# A minibinder against the helical face of a Pcc1-like subunit

## The starting interface

The starting design is a 90-residue minibinder that lies across two helical segments of its target, the KEOPS complex Pcc1-like subunit from a Euryarchaeota archaeon. All structures and effects described here come from a structural model, and although plausible, they remain untested predictions.

Target sequence: MQKAFLEFHHPRADVIERALKPESAEPMPKTSVRISKDGDRITLDIESQDMNGLRAAINSYLRWIDMTVRITDRIGE

Starting binder sequence: EKLYLLTKDGEEKEFENYKELVKFLKEQFPDPEERKKRIKLAYRIYELVDDPKAQEKLFNYLANFIAAEFGEDKIPKSKKELKEFMEKLQ

Folding the sequences together gives this model.
Amino acid sequence: MQKAFLEFHHPRADVIERALKPESAEPMPKTSVRISKDGDRITLDIESQDMNGLRAAINSYLRWIDMTVRITDRIGE
Amino acid sequence: EKLYLLTKDGEEKEFENYKELVKFLKEQFPDPEERKKRIKLAYRIYELVDDPKAQEKLFNYLANFIAAEFGEDKIPKSKKELKEFMEKLQ
Repeated sequence: MQKAFLEFHHPRADVIERALKPESAEPMPKTSVRISKDGDRITLDIESQDMNGLRAAINSYLRWIDMTVRITDRIGE
Repeated sequence: EKLYLLTKDGEEKEFENYKELVKFLKEQFPDPEERKKRIKLAYRIYELVDDPKAQEKLFNYLANFIAAEFGEDKIPKSKKELKEFMEKLQ
């Protein structure tokens, strides 16, 4: 079992976490992603049965996070 | 009046028409999968925010990406049309 932990902080973590949650519920073979929030802190727990799946999941969620944060920063202000 | 696009770096750029805007948008965001993801994410954020100014900015953001992916004639003209468009897209 391959694991990754991503953590970042944002003043609008409630919006970001809710925007990202539907994507984490999409089925990914051999891979699971759990998103949680504590105040301004967002964490992602990524698990995959192999390293290729883990790398793919990490890359996808980094792109999703970047998109979501940039949209939120420019529009919420 | 003028059209405005939020660039990759978070700045606003002016355009005279959607043809030029869409050309630039596709240069900034060349991956069609990424552009479709931005439509879905922007709409989720649109549904989560209550501020009318933020909703207006999000609607403009969505209009630009919808024009790029589906054509200018497909741009929703109201909150109701946007919801219907996004339901069909899913």

Binder helix 2 supplies the centre of the interface. Its K37, R38, L41 and I45 cover a hydrophobic patch formed by target W64, M67 and I71, while L48 rests against target R18 and A19. Salt bridges join binder E34 to target R63 and binder R44 to target E23. Binder helix 3 meets target I71 and I75, and the hairpin of strands 1 and 2 makes backbone hydrogen bonds to target R70 and R74. Each design is compared with the running best, initially this one.

## Helix 2 and its surroundings

L41F, in the middle of binder helix 2, reduces predicted binding. Leucine lies against target W64 and M67, whereas the phenylalanine variant has no reliable pose. The rigid ring may be too bulky for this site.

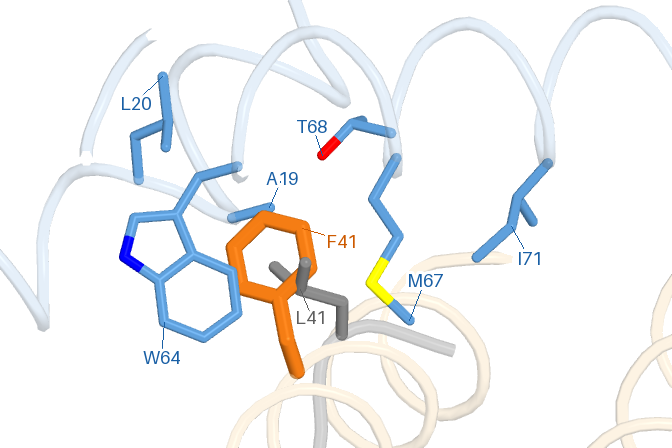
Binder L41F near target W64, M67 and I71, with the old side chain in gray, the new one in orange and target residues in blue. The close-ups each come from a single predicted structure, whose polar contacts are dashed; the text goes by what most predictions agree on, which may be fewer bonds.

Combining I45V in helix 2 with K57R in helix 3 gives a poorer predicted binder. The original residues touch target I71 and I75, respectively. One substitution removes a methyl group and the other broadens a cationic tip, but the resulting complex is uncertain and their effects cannot be separated.

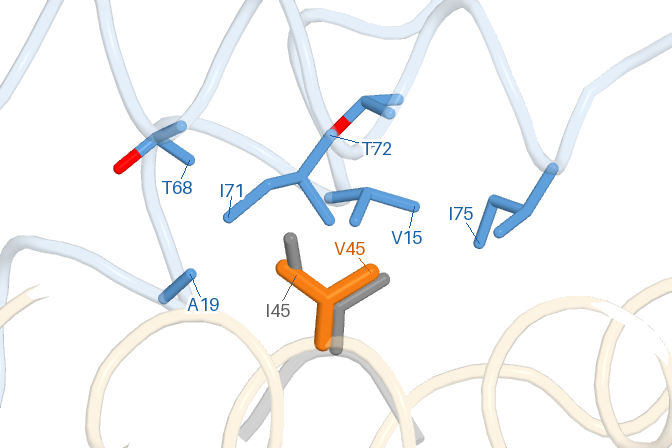
Binder I45V with target V15, I71 and I75.

The predicted effect of E11W, on binder strand 2, is negative. Glutamate only grazes target R74, and no dependable placement emerges with tryptophan. Losing a negative charge near arginine may matter, though so slight a contact explains little.

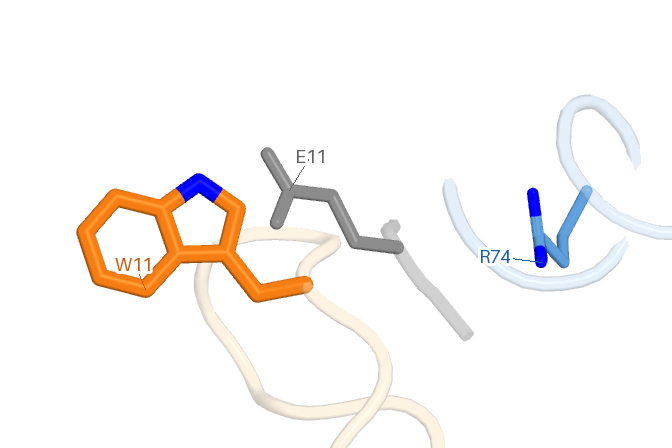
Binder E11W beside target R74.

Back on helix 2, predicted binding is reduced by L41R. A charged side chain replaces the leucine covering target W64 and M67, and the binder is no longer placed with confidence. Together with L41F, this suggests a preference for a nonpolar residue of moderate size.

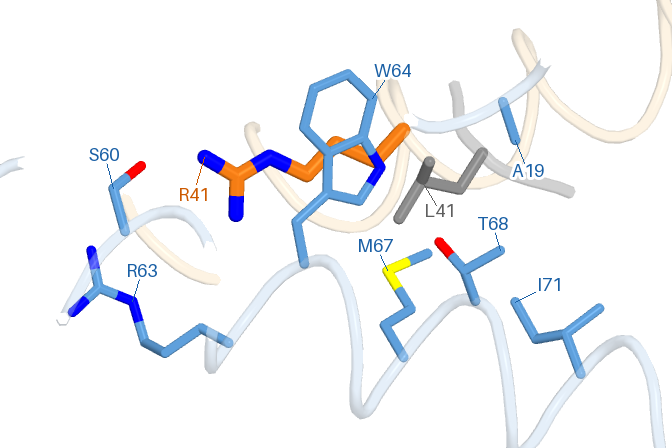
Binder L41R among target R63, W64 and M67.

E34D with I45R, both on helix 2, makes a far poorer predicted binder. In the running best, E34 pairs with target R63 and touches M67, while I45 meets I71; the variant has no trustworthy pose. Burying arginine against a hydrophobic surface is a plausible cost, although this design does not isolate it.

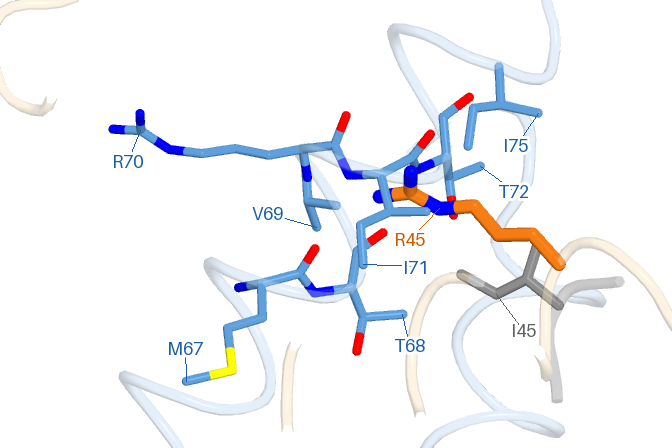
Binder I45R, overlaid on the earlier design's pose, with target T68, I71 and T72.

## The surface around target I71

Y61F, on binder helix 3, has a negative predicted effect. Tyrosine contacts target I71, and removing just its hydroxyl leaves the binding mode uncertain. The original packing contact does not explain this sensitivity.

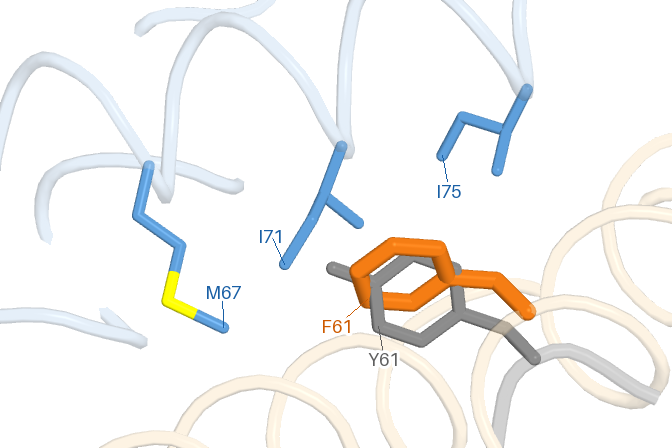
Binder Y61F with target M67, I71 and I75.

At the same position, Y61I also reduces predicted binding. A shorter, branched side chain replaces the ring beside target I71, and again no reliable complex results. Hydrophobicity alone seems insufficient to replace this tyrosine.

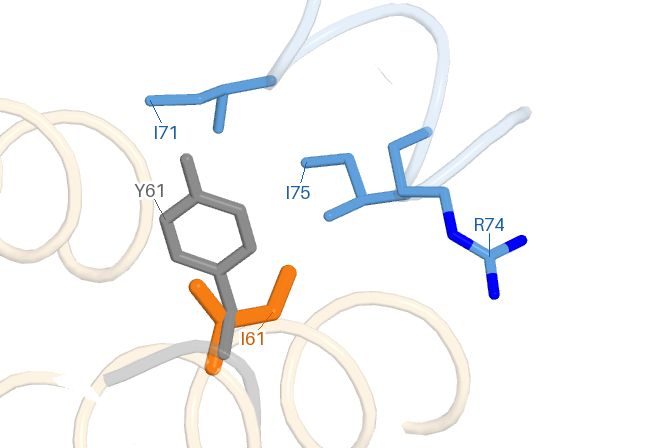
Binder Y61I with target I71, R74 and I75.

With T7S on strand 1 and I45V on helix 2, predicted binding is essentially unchanged. Neither threonine nor serine at binder position 7 engages the target steadily. V45 keeps the contact with target I71 and adds V15, while binder L6, E34 and K37 gain contacts with target I71, W64 and E23, respectively. These additions bring no clear advantage, so the starting design remains the running best.

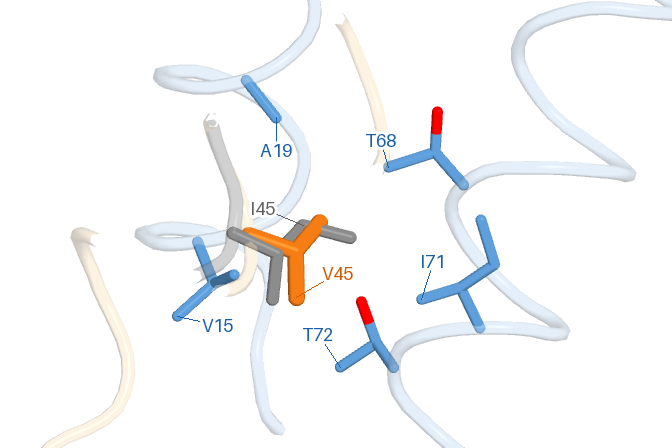
Binder I45V among target V15, A19 and I71.

## The flank around target A19 and E23

The helix 2 pair L41A and L48E yields a poorer predicted binder. The leucines cover target W64 and M67, and R18 and A19, respectively; where their replacements sit is uncertain. Both substitutions remove nonpolar surface, and any attraction between glutamate and target R18 apparently fails to compensate.

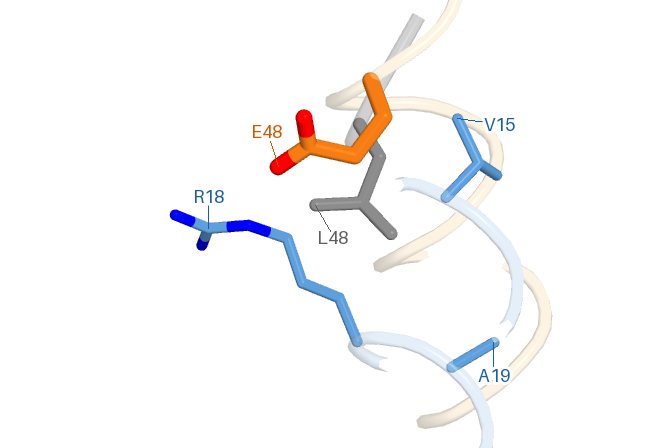
Binder L48E with target V15, R18 and A19.

R44D, also on helix 2, reduces predicted binding. Arginine runs along target A19 and P22 and forms a salt bridge with E23, but the aspartate variant cannot be placed reliably. Its shorter, negative side chain would lose that reach and could repel E23.

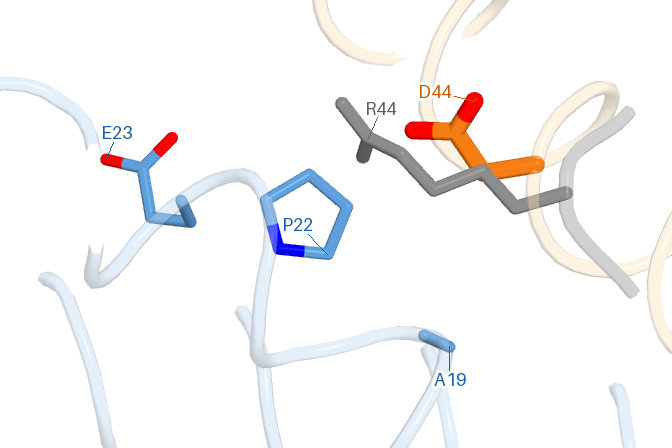
Binder R44D with target A19, P22 and E23.

For R44V, the predicted effect is likewise negative. Valine cannot reproduce the salt bridge to target E23, and the pose is again unresolved. Since an uncharged replacement also suffers, the loss of arginine's length and charge is a likelier shared cause than repulsion alone.

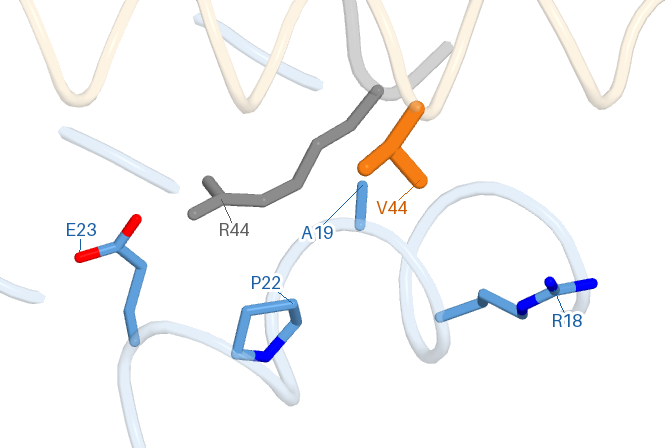
Binder R44V with target R18, A19, P22 and E23.

## The hairpin and the rim of the interface

D9E in the hairpin loop, together with I45V on helix 2, improves predicted binding. Binder D9 has no steady partner, whereas the longer E9 just reaches target R74. V45 touches target V15 as well as I71, and binder K37 gains a salt bridge to target E23. In the hairpin, the backbone hydrogen bond of K8 moves from target R70 to R74, and G10 loses its bond to R74.

Because I45V brings no gain in its earlier pairings, D9E or the combination may be responsible, but neither substitution is tested alone. Both are carried into the new running best.

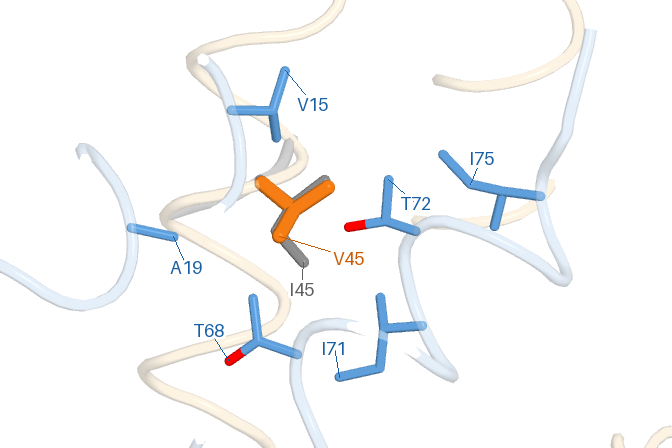
Binder I45V with target V15, T68, I71 and I75.

Adding E34D, near the start of helix 2, gives a better predicted binder and becomes part of the running best. The shorter aspartate stays against target M67 but lacks the salt bridge to R63 in this model. Meanwhile, the backbone bond to target R74 passes from binder K8 to G10. These contacts offer no clear reason for the gain.

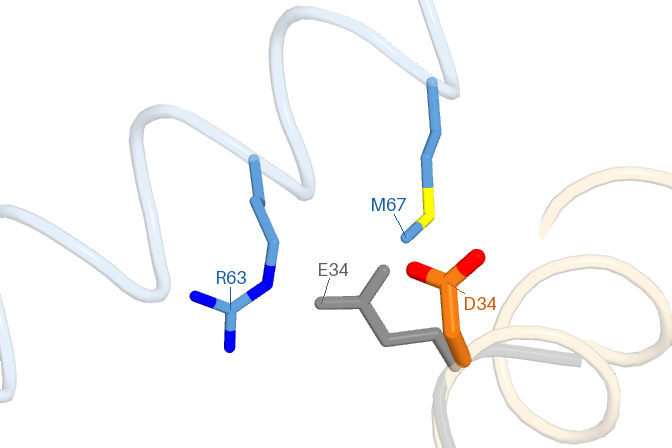
Binder E34D beside target R63 and M67.

On helix 3, A54S reduces predicted binding. Alanine lightly brushes target I75 and G76 in the running best, while serine sits more firmly against I75, and the bond to target R74 returns from binder G10 to K8. Placing a hydroxyl against a nonpolar side chain may cost more than the closer contact provides.

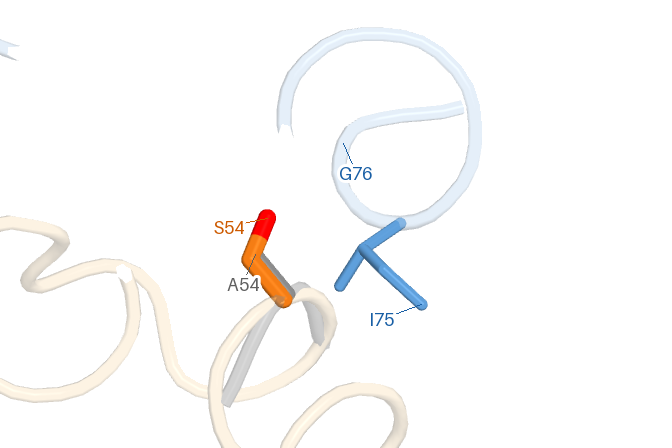
Binder A54S beside target I75 and G76.

## The central patch around target M67

The predicted effect of A42R, on helix 2, is strongly negative. Alanine fits against target I71 in the running best, and no credible pose is found with arginine. This site probably has little room for a long, charged side chain.

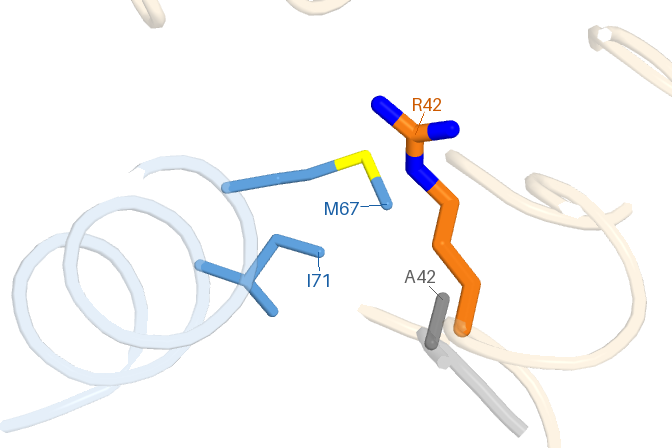
Binder A42R with target M67 and I71.

L41V with L48M, on the same helix, greatly reduces predicted binding. V41 keeps target M67 but exchanges W64 for T68, whereas M48 retains leucine's partners, target V15, R18 and A19. Binder D34 also loses target M67, and binder A42 loses target I71. The pattern suggests that valine is too short to reach W64, although a cost from methionine cannot be excluded.

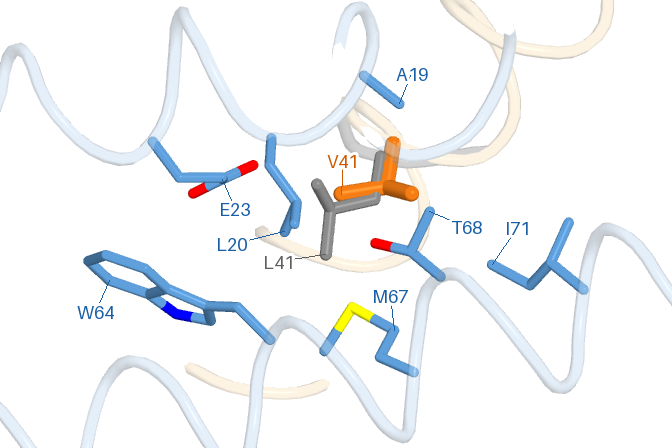
Binder L41V among target W64, M67, T68 and I71.

Another helix 2 pair, K37L and A42G, produces a poorer predicted binder. L37 preserves packing with target W64 and M67 but loses lysine's salt bridge to E23, and G42 scarcely reaches target I71. Binder D34 also leaves target M67. New salt bridges from binder D31 to target R63 and binder K40 to target E23 apparently do not offset these losses, and glycine may additionally loosen the helix.

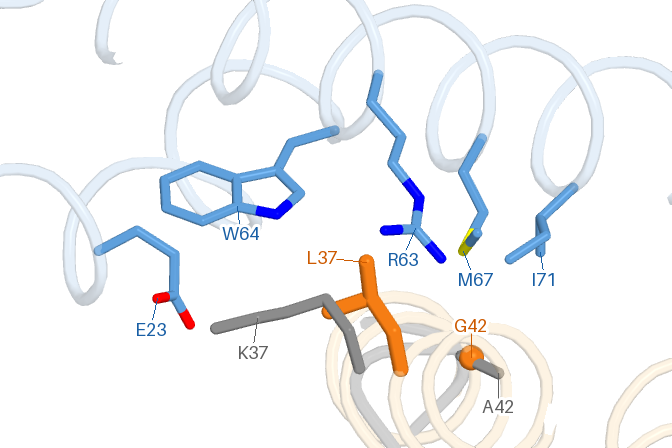
Binder K37L and A42G with target E23, W64, M67 and I71.

When R38W and V45Y are introduced together on helix 2, predicted binding is sharply reduced. In the running best, R38 lies on target M67 and V45 on target V15 and I71. With two large aromatic residues in their place, the complex is poorly defined, possibly because one or both crowd the interface.

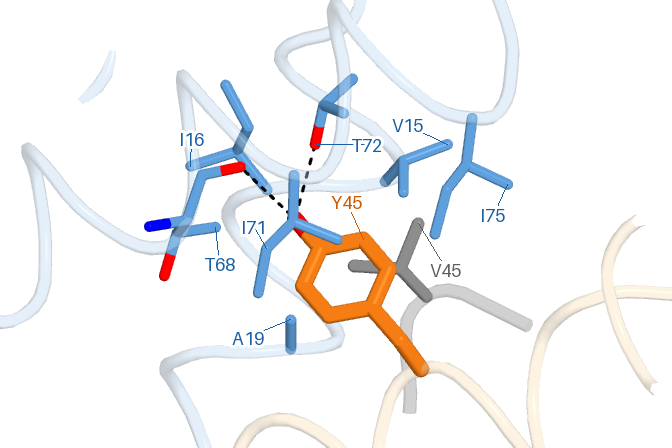
Binder V45Y among target V15, A19, I71 and I75.

R38W alone makes a far better predicted binder and is carried forward. Where arginine contacts target M67, the broad indole ring spans both M67 and I71, plausibly covering the hydrophobic patch more completely. Binder F29 gains target M67, binder L6 gains target I71, and binder E9 forms a backbone hydrogen bond to target R70. In exchange, binder G10, K37 and A42 lose their respective contacts with target R74, M67 and I71.

The preceding design differs from this one only by V45Y, which identifies tyrosine as the damaging substitution in that pair, probably through its bulk.

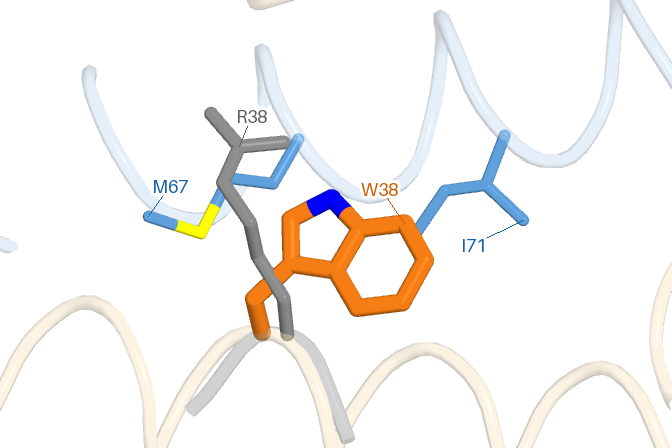
Binder R38W with target M67 and I71.

## The interface as a whole

The best design overall carries D9E, E34D, R38W and I45V. Its predicted binding is greatly improved over the start, and its interface is modelled with confidence.

Final binder sequence: EKLYLLTKEGEEKEFENYKELVKFLKEQFPDPEDRKKWIKLAYRVYELVDDPKAQEKLFNYLANFIAAEFGEDKIPKSKKELKEFMEKLQ

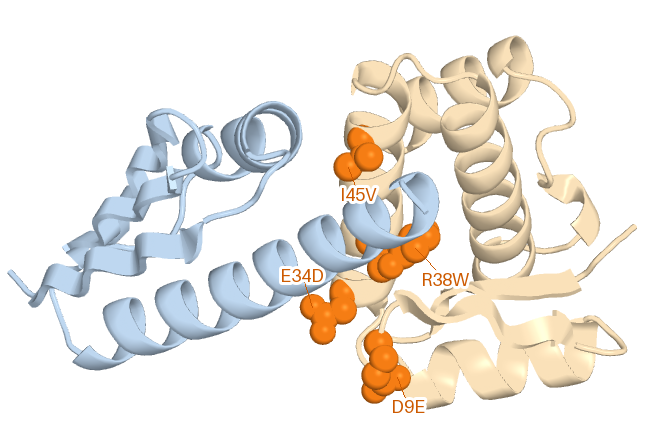
The whole final complex, with the target in pale blue, the binder in pale orange and side chains that differ from the start as orange spheres.

The predictions favor a binder helix with a closely fitted hydrophobic face. Tryptophan at binder position 38 covers target M67 and I71, leucine at 41 meets target W64 and M67, and a compact branched residue such as valine at 45 touches target V15 and I71. Alanine at 42 and leucine at 48 are worth retaining, although position 48 is varied only in paired substitutions.

Around this core, the modelled interface uses complementary charges. Binder K37 and R44 pair with target E23, binder E12 with target R74, and binder D34 with target R63, a bridge present again in the final model. The hairpin backbone holds target R70, while binder V49, A54, K57 and L58 surround target I75. Tyrosine, now against target R74, is the preferred residue among those tried at binder position 61.

The predictions argue against arginine at binder positions 41 and 42, and probably 45, as well as phenylalanine at 41, tyrosine at 45, serine at 54 and short replacements for R44. Added aromatic bulk is favored at position 38, where it can extend across the target's hydrophobic patch.